The target here is a DUF2384 domain-containing protein from a Solirubrobacterales bacterium, and the binder is a minibinder of 65 residues. Both the structures and the verdicts on binding are computational: each change was judged by how a structure prediction model scored the interface, and nothing was measured.

Target sequence: MTLTEVGQSETTFAGRLAAAALGSGVGLVDLERLLPVSERTLRRWLDGETNPRPRDRERALEVIVVLEELARVFKPEGAAIWLFAPNPAFDFAKPADLLTEGRYLEVIGAIEAMGEGVFV

Starting binder sequence: LKEEVKARQRADEKELKEKIRTYEQLIDSSKDPELQEKYKKELRVTKRILKTSRRVFRLVMEELQ

Here is the predicted structure of the unmutated complex.
């Protein structure tokens, strides 16, 4: 690890959230729907001006990891559509609804299952 | 919050490890190759969920410090 990597905020909460959103094609409006905070608060998190409260940070880290996994499976346009569409696997709840309830592992399971559902 | 996160993680890992054991047993006992492949897919998915769960837990615990 170089000294520049130690001095950079590349792995900061704000940087990780921004990278996950960019990589998955999810916008600020979408993040607001996934997290229990206002657009103003999200902008402040992304600018590094405010750290999330612990409960909000936990939820945000769960969402970050989900977005990272979605980026591996979907083109950017697809991830947001999938997140906000009712899904039969969840009794027609939206994946986004599960995330707001903290049920992120069920969402991860669905993403991983899609990766395994290749035709033979 | 720390104790709540730890308790949730312990419960999640217990459930996932039980599923892994179940799928391993189903693979070992199945005579149908197509059904075996289905169980192998489920096993891989479950193992990836467990890995992801541990990653999220590590990130959360690091941020709570």

The starting design was modelled as two helices joined by a loop, both lying against the target. The site they covered was strongly acidic, with the target's E58, E62, E68, E69, E112 and E116 spread along it. Between those charges ran a nonpolar strip formed by the target's L61, V65, Y104, L105, I108 and G109, and at one edge sat a basic patch containing R16, R55 and R57.

The binder's helix 1 contributed E4, which paired with the target's R55, and R8, which formed salt bridges with E58 and E62, hydrogen-bonded to the backbone of G102 and packed against Y104. Helix 2 carried R44 and R48, both paired with E116, and R55, paired with E68. Its nonpolar residues I49, V56, L59 and V60 lined the strip, while E63 paired with the target's R57. L1, ahead of helix 1, rested on P54 and R55.

The first variant combined R48H and L59R, both on helix 2. R48 had packed on the target's E112 and formed a salt bridge with E116; L59 had packed on L61. The affinity conferred by R48H+L59R was predicted to trail that of the current lead, the starting design, by a wide margin. H48 still packed on E112 and hydrogen-bonded to E69, but its ionic link to E116 was gone. R59 kept L61 and gained a salt bridge with E68. The loss of the charge pair at position 48 may have contributed, though the two changes were not separated.

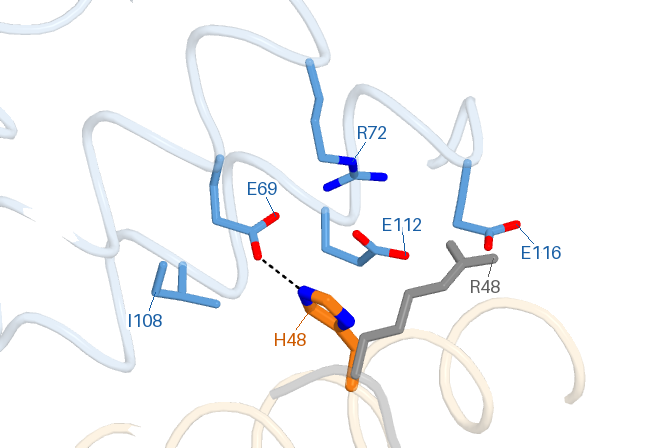
R48H in close-up, with the old side chain gray, the new one orange and the target's E69, R72, I108, E112 and E116 blue. Only one of the repeated predictions is pictured each time, with dashes for its possible hydrogen bonds; only those that persist from model to model count as bonds in the text.

The next variant, again built on the starting design, joined K14E on helix 1 to T52V on helix 2. K14 had no steady contact with the target, and T52 packed on I108. Carrying K14E+T52V, the binder was predicted to bind about as well as the current lead. E14 also found no steady partner, and V52 kept the contact with I108. Valine and threonine are similar in size, which probably explains the easy exchange. The binder's R8 no longer packed on Y104 in this model, at no evident cost.

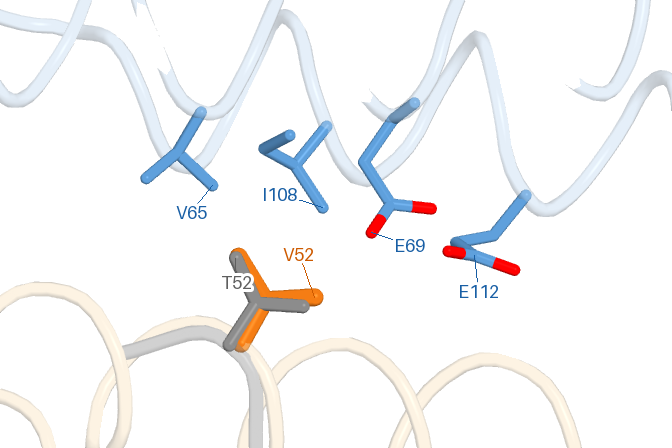
T52V in close-up, with the target's V65, E69, I108 and E112.

K41E and V45K were then placed on the starting design, one turn apart on helix 2. K41 had only grazed the target's E116, while V45 had packed on E112 and E116. The grip of the K41E+V45K variant was predicted to be about as tight as before. K45 still packed on E116. E41 packed there too, although the two acids were close enough to repel, and R44 lost its contacts with E116. A plausible reading is that the lysine's positive charge suited this acidic corner and offset the poorly matched glutamate.

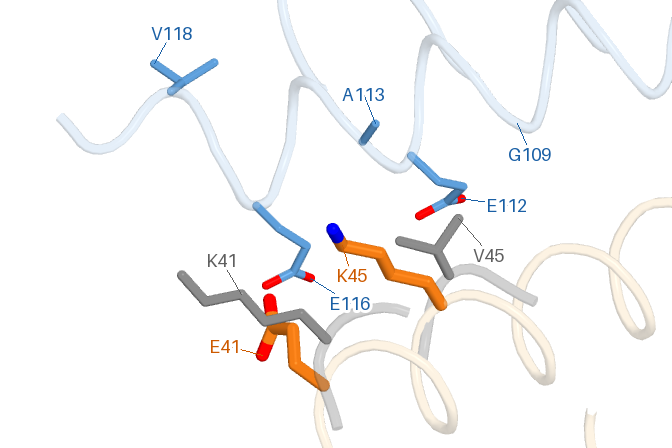
V45K and K41E in close-up, with the target's G109, E112, A113, E116 and V118.

Another variant of the starting design put tyrosine at two helix 2 positions, R44Y and L59Y. R44 had packed on and paired with E116, and L59 had packed on L61. R44Y+L59Y was predicted to be a large loss for binding. The model could not place this variant reliably, so its new contacts cannot be read. Tyrosine is bulkier than leucine and carries a polar hydroxyl, which may have suited the nonpolar spot by L61 poorly. The loss of R44's pairing is a weaker explanation, since the previous variant had lost it without a predicted penalty.

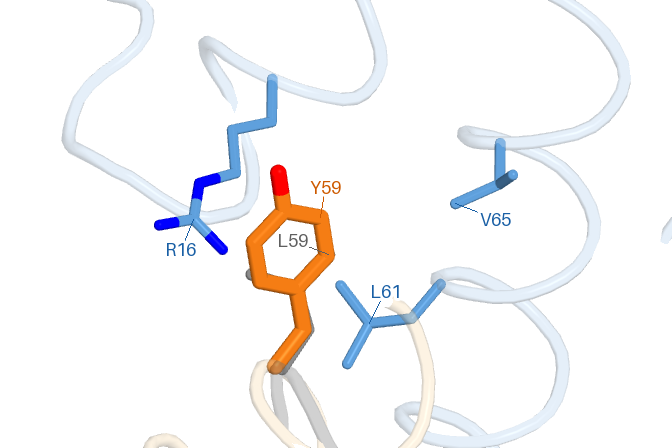
L59Y in close-up, with the target's R16, L61 and V65.

I49F and L59M came next, still on the starting design. I49 sat mid-helix 2 against the target's L105 and G109, and L59 packed on L61. The affinity conferred by I49F+L59M was expected to fall far short of the current lead's. Once more the model settled on no trustworthy placement, leaving no contacts to compare. Both newcomers were nonpolar, so polarity was not the problem; the greater bulk of phenylalanine beside small G109 is one possible cause.

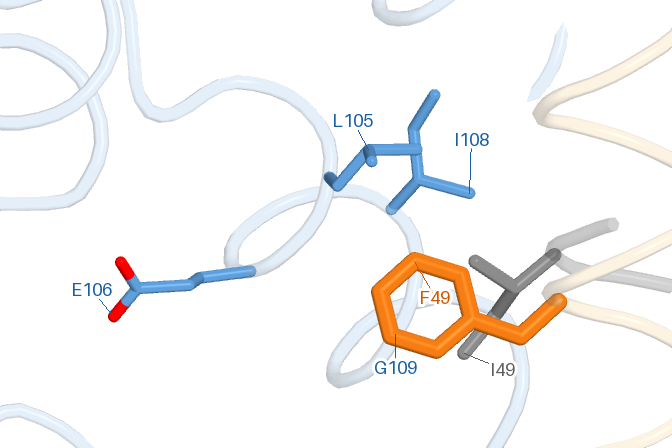
I49F in close-up, with the target's L105, E106, I108 and G109.

Attention then moved to helix 1 of the starting design, with E4Y and R8V. E4 had formed a salt bridge with the target's R55. R8 had paired with E58 and E62, hydrogen-bonded to the backbone of G102 and packed on Y104, despite lying near the like-charged R59. Carrying E4Y+R8V, the binder was predicted to bind much worse than the current lead. Y4 made only passing contact with R55, and V8 held nothing steadily. The likely reason is that uncharged side chains replaced two residues whose charges had matched those of the target.

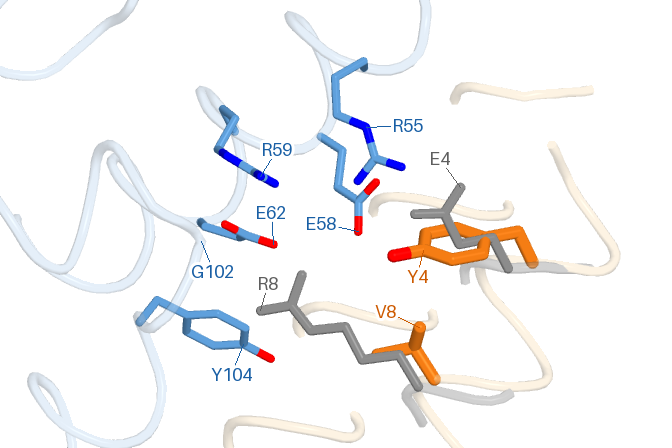
R8V and E4Y in close-up, with the target's R55, E58, R59, E62, G102 and Y104.

R44K and I49R were also tried together on the starting design. R44 had packed on and paired with E116, and I49 had packed on L105 and G109. The grip of the R44K+I49R variant was predicted to be far looser than before. The binding pose was too uncertain for any new contact to be trusted. Because lysine keeps the positive charge at position 44, the more suspect change is I49R, which put a long charged side chain where a nonpolar one had faced L105.

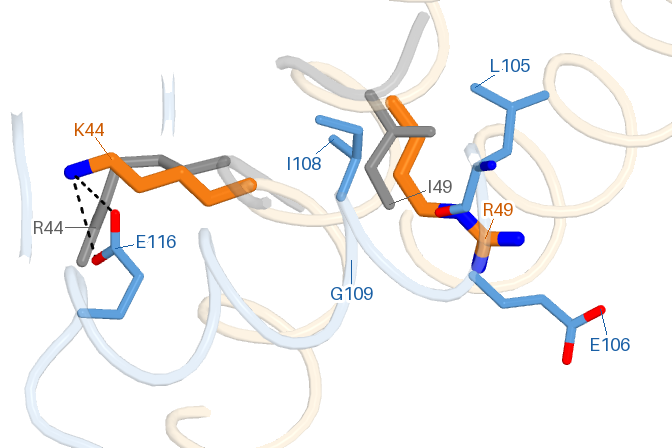
I49R and R44K in close-up, with the target's L105, E106, I108, G109 and E116.

A subtler pair, V56I and L64I, followed on the same starting design. V56 on helix 2 had packed on the target's V65 and Y104, while L64, near the end of the helix, had only brushed P54. V56I+L64I was predicted to be a plain loss for binding. I56 kept both of its neighbours and I64 gained packing on P54, but S53 lost L105 and L59 lost L61. The extra bulk of isoleucine at position 56 may have disturbed the neighbouring fit, though the contacts do not settle which change mattered.

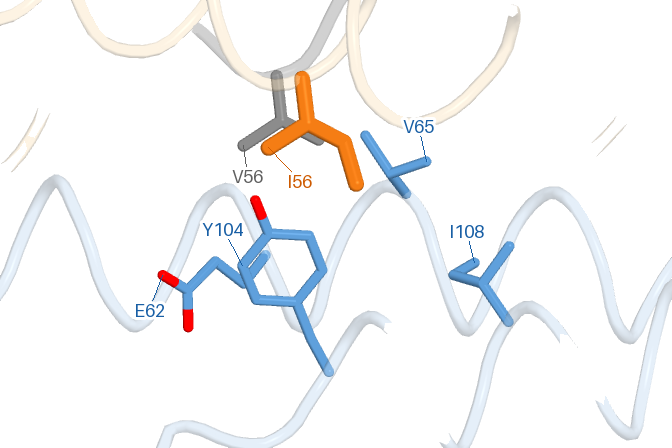
V56I in close-up, with the target's E62, V65, Y104 and I108.

R8Y was then combined with V45K on the starting design. R8 had its two acidic partners, E58 and E62, along with G102 and Y104; V45 had packed on E112 and E116. The affinity conferred by R8Y+V45K was predicted to trail the current lead's by a large margin. The model offered no dependable arrangement to inspect. V45K had been tolerated alongside K41E, so suspicion falls on R8Y, which removed a positive charge facing two glutamates.

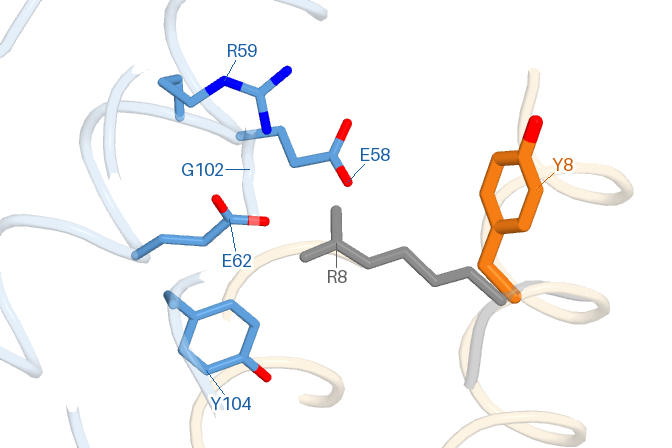
R8Y in close-up, the variant laid onto the earlier design's pose, with the target's E58, R59, E62, G102 and Y104.

L1H and E62R, at opposite ends of the starting design's chain, were tried next. L1 had packed on the target's P54 and R55, and the binder's E62, on helix 2, had no steady contact. Carrying L1H+E62R, the binder was predicted to bind better than the current lead. H1 kept P54 and R55 and added a hydrogen bond to the target's E58, while R62 came close to the like-charged R16. The polar histidine's new bond to an acidic residue is a reasonable source of the gain, though E62R was not tested apart from it. This variant became the current lead.

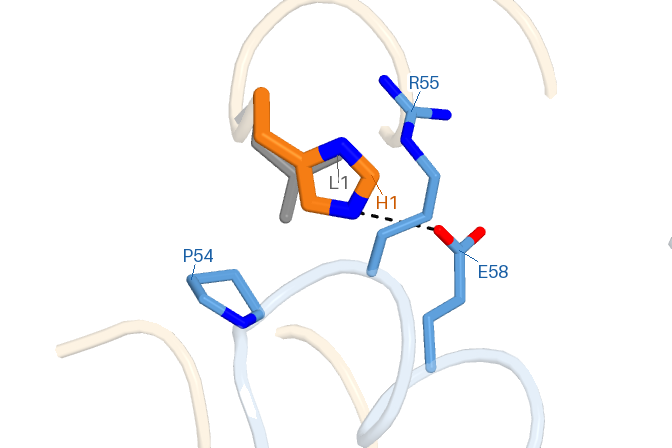
L1H in close-up, with the target's P54, R55 and E58.

On this new lead, R8M was paired with L59F. R8 still held E58, E62, G102 and Y104, and L59 packed on the target's R16 and L61. The grip of the R8M+L59F variant was predicted to be much looser than before. F59 kept both of its neighbours, but M8 had no steady contact at all. Methionine cannot form salt bridges, so the lost pairing at position 8 is the likelier cause.

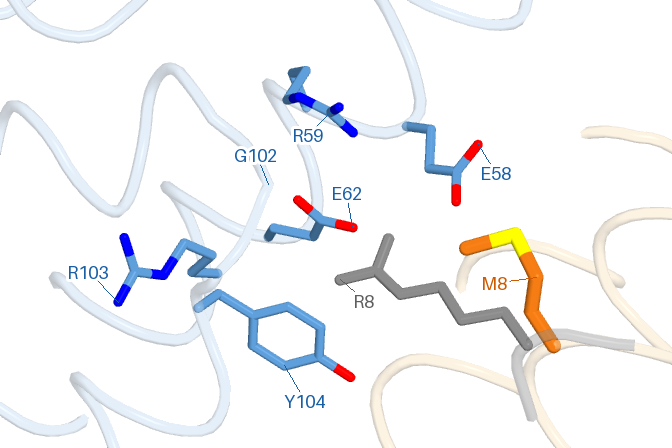
R8M in close-up, with the target's E58, R59, E62, G102, R103 and Y104.

I49V and E63S, both on helix 2, were then added to the lead carrying H1 and R62. I49 had packed on L105 and G109, and E63 had packed on and paired with the target's R57. I49V+E63S was predicted to be a gain for binding. V49 kept L105 and exchanged G109 for I108. S63 still packed on R57 but lost the salt bridge, and L59 no longer packed on L61. The smaller valine may have fitted the strip better, but the contacts alone do not explain the improvement. The variant became the current lead, now with H1, V49, R62 and S63.

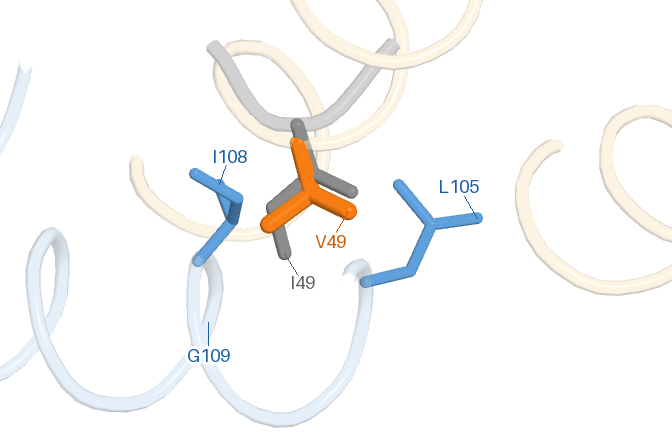
I49V in close-up, with the target's L105, I108 and G109.

The following variant joined R48L to V49I, which restored the original isoleucine. R48 had packed on E112 and paired with E116; V49 had packed on L105 and I108. The affinity conferred by R48L+V49I was predicted to be plainly below the current lead's. L48 stayed against E112 but could not pair with E116, and I49 returned to L105 and G109. Replacing a positive side chain with a nonpolar one amid acidic residues probably hurt, and the return of isoleucine may have added to it.

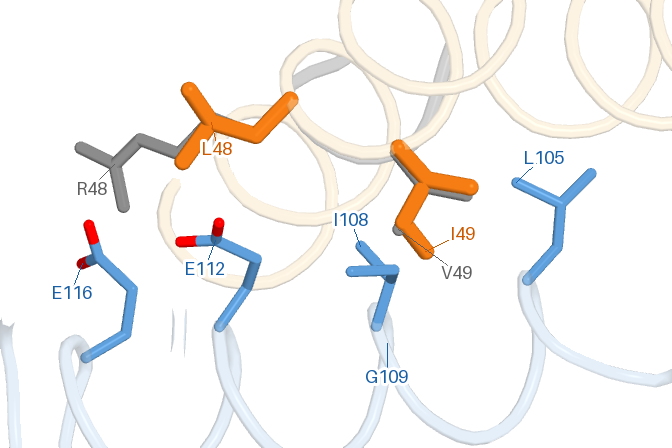
V49I and R48L in close-up, with the target's L105, I108, G109, E112 and E116.

H1F and E42Q were next applied to the current lead. H1 had packed on P54 and R55 and hydrogen-bonded to E58, while E42, on helix 2, had merely skimmed V118. Carrying H1F+E42Q, the binder was predicted to bind worse than the current lead. F1 packed on P54, R55 and E58, and Q42 had no steady contact. R8 also lost its salt bridge with E62 and its bond to the backbone of G102. Phenylalanine's side chain cannot hydrogen-bond to E58 as histidine had, which may account for part of the drop.

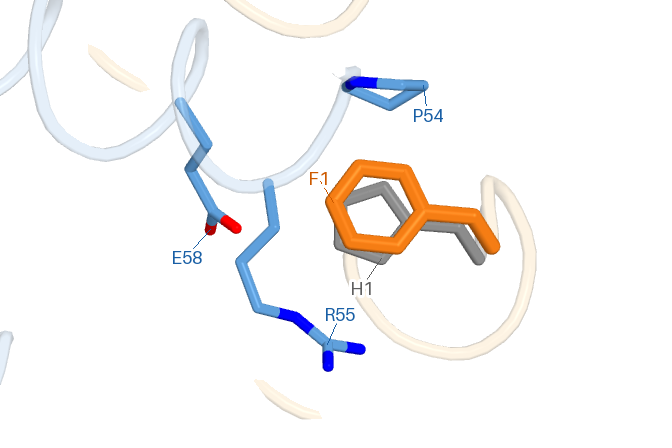
H1F in close-up, with the target's P54, R55 and E58.

D32N, in the loop between the helices, was tried with V60I on helix 2. D32 had no steady contact with the target, and V60 had packed on E58 and L61. The grip of the D32N+V60I variant was predicted to be essentially unchanged. N32 remained without a partner, and I60 held the same two residues as before. The likely reason is that isoleucine preserved valine's nonpolar character. The design did not advance.

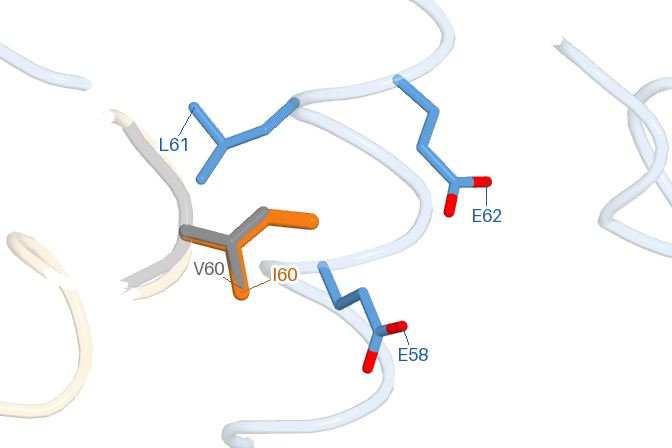
V60I in close-up, with the target's E58, L61 and E62.

R48H then returned, this time with L64I, on the current lead. R48 had its packing on E112 and its salt bridge with E116, and L64 had only grazed P54. R48H+L64I was predicted to be a clear loss for binding. H48 again packed on E112 and hydrogen-bonded to E69 without pairing with E116, and I64 touched nothing steadily. The binder's R55 also lost its salt bridge with the target's E69. As before, the missing charge pair at position 48 is a fair suspect.

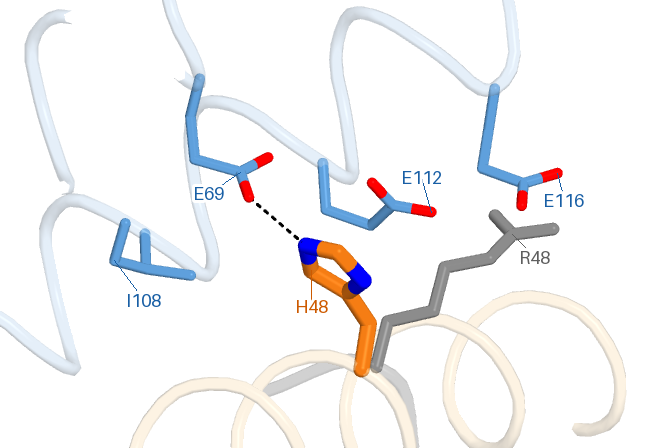
R48H in close-up, with the target's E69, I108, E112 and E116.

Two lysines, E4K and L59K, were then introduced into the lead. E4 had paired with the target's R55, and L59 had lain loosely near R16, L61 and V65. The affinity conferred by E4K+L59K was predicted to be far below the current lead's. K4 now faced R55, and K59 faced R16, like charges in both places. Repulsion from the basic edge of the site is the simplest explanation, although the two positions were not tested separately.

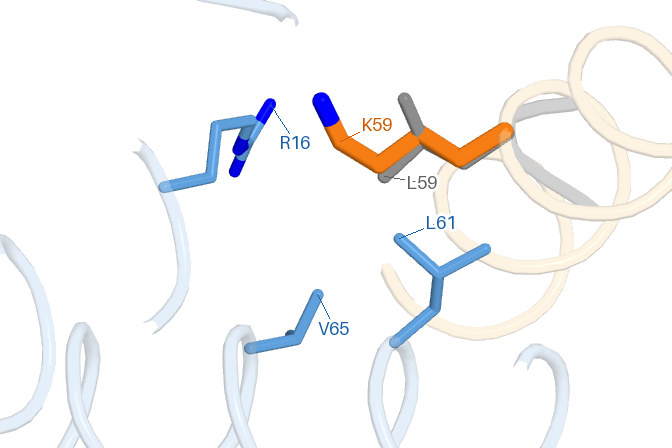
L59K in close-up, with the target's R16, L61 and V65.

Lastly, V49W was combined with R62Q. V49 had packed on L105 and I108, and R62 had sat near the like-charged R16 of the target. Carrying V49W+R62Q, the binder was predicted to bind far worse than the current lead. W49 packed on L105, I108 and G109 and hydrogen-bonded to the backbone of L105, while Q62 had no steady contact. S53 lost its packing on L105. More contacts did not mean a better prediction here; tryptophan's bulk may have disturbed the surrounding fit.

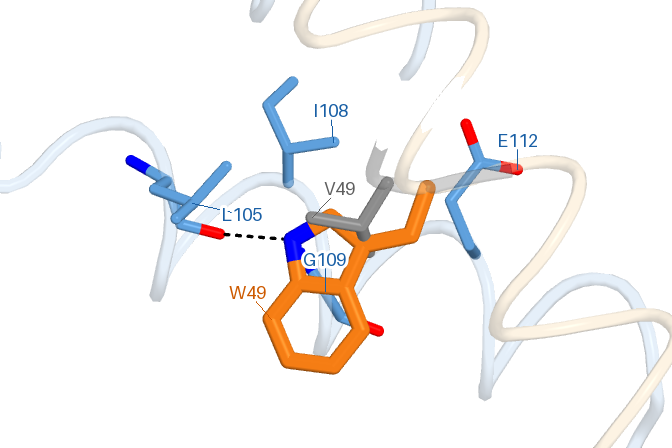
V49W in close-up, with the target's L105, I108, G109 and E112.

The best design overall was therefore the starting binder with L1H, I49V, E62R and E63S, predicted to bind far better than the start.

Final binder sequence: HKEEVKARQRADEKELKEKIRTYEQLIDSSKDPELQEKYKKELRVTKRVLKTSRRVFRLVMRSLQ

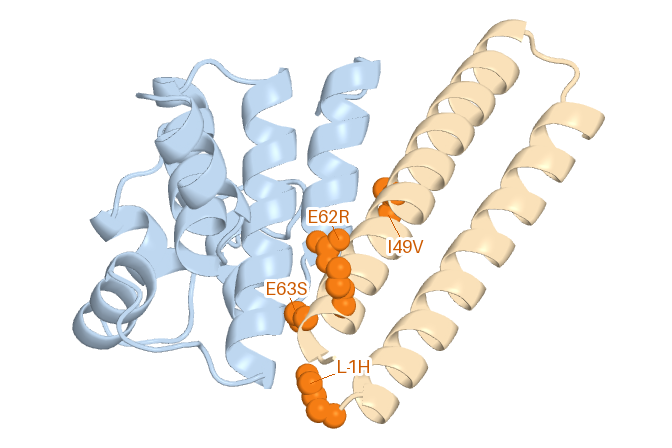
The whole final complex, with the target pale blue, the binder pale orange and the side chains that differ from the start shown as orange spheres.

Taken together, the predictions favor a binder that answers this target's acidic surface with well-placed positive charge. Position 8 called most consistently for arginine, facing E58 and E62: valine, tyrosine and methionine all came with large predicted losses, though always beside a second change. Arginine at 48, opposite E116, was also favored over histidine or leucine. Arginine at 44 is a sensible choice, but the evidence for it is weaker. Near the target's R55 the preference reverses, and glutamate at position 4 suits the site better than tyrosine or lysine appeared to.

Along the nonpolar strip, size seemed to matter as much as polarity. Valine was the favored residue at 49, where phenylalanine, tryptophan and arginine all accompanied large losses. Leucine at 59 is best kept, since no variant that replaced it held its ground, though none isolated it. Positions 52 and 60 accepted close substitutes, and 45 took lysine in one pairing. Histidine at position 1 looked useful for reaching E58 while resting on P54 and R55. The roles of R62 and S63 remain unresolved, because each arrived with another change. What the predictions advise against is removing the arginines that face the glutamates, placing positive charge beside R16 and R55 without a clear benefit, and forcing bulky side chains against L105 and G109.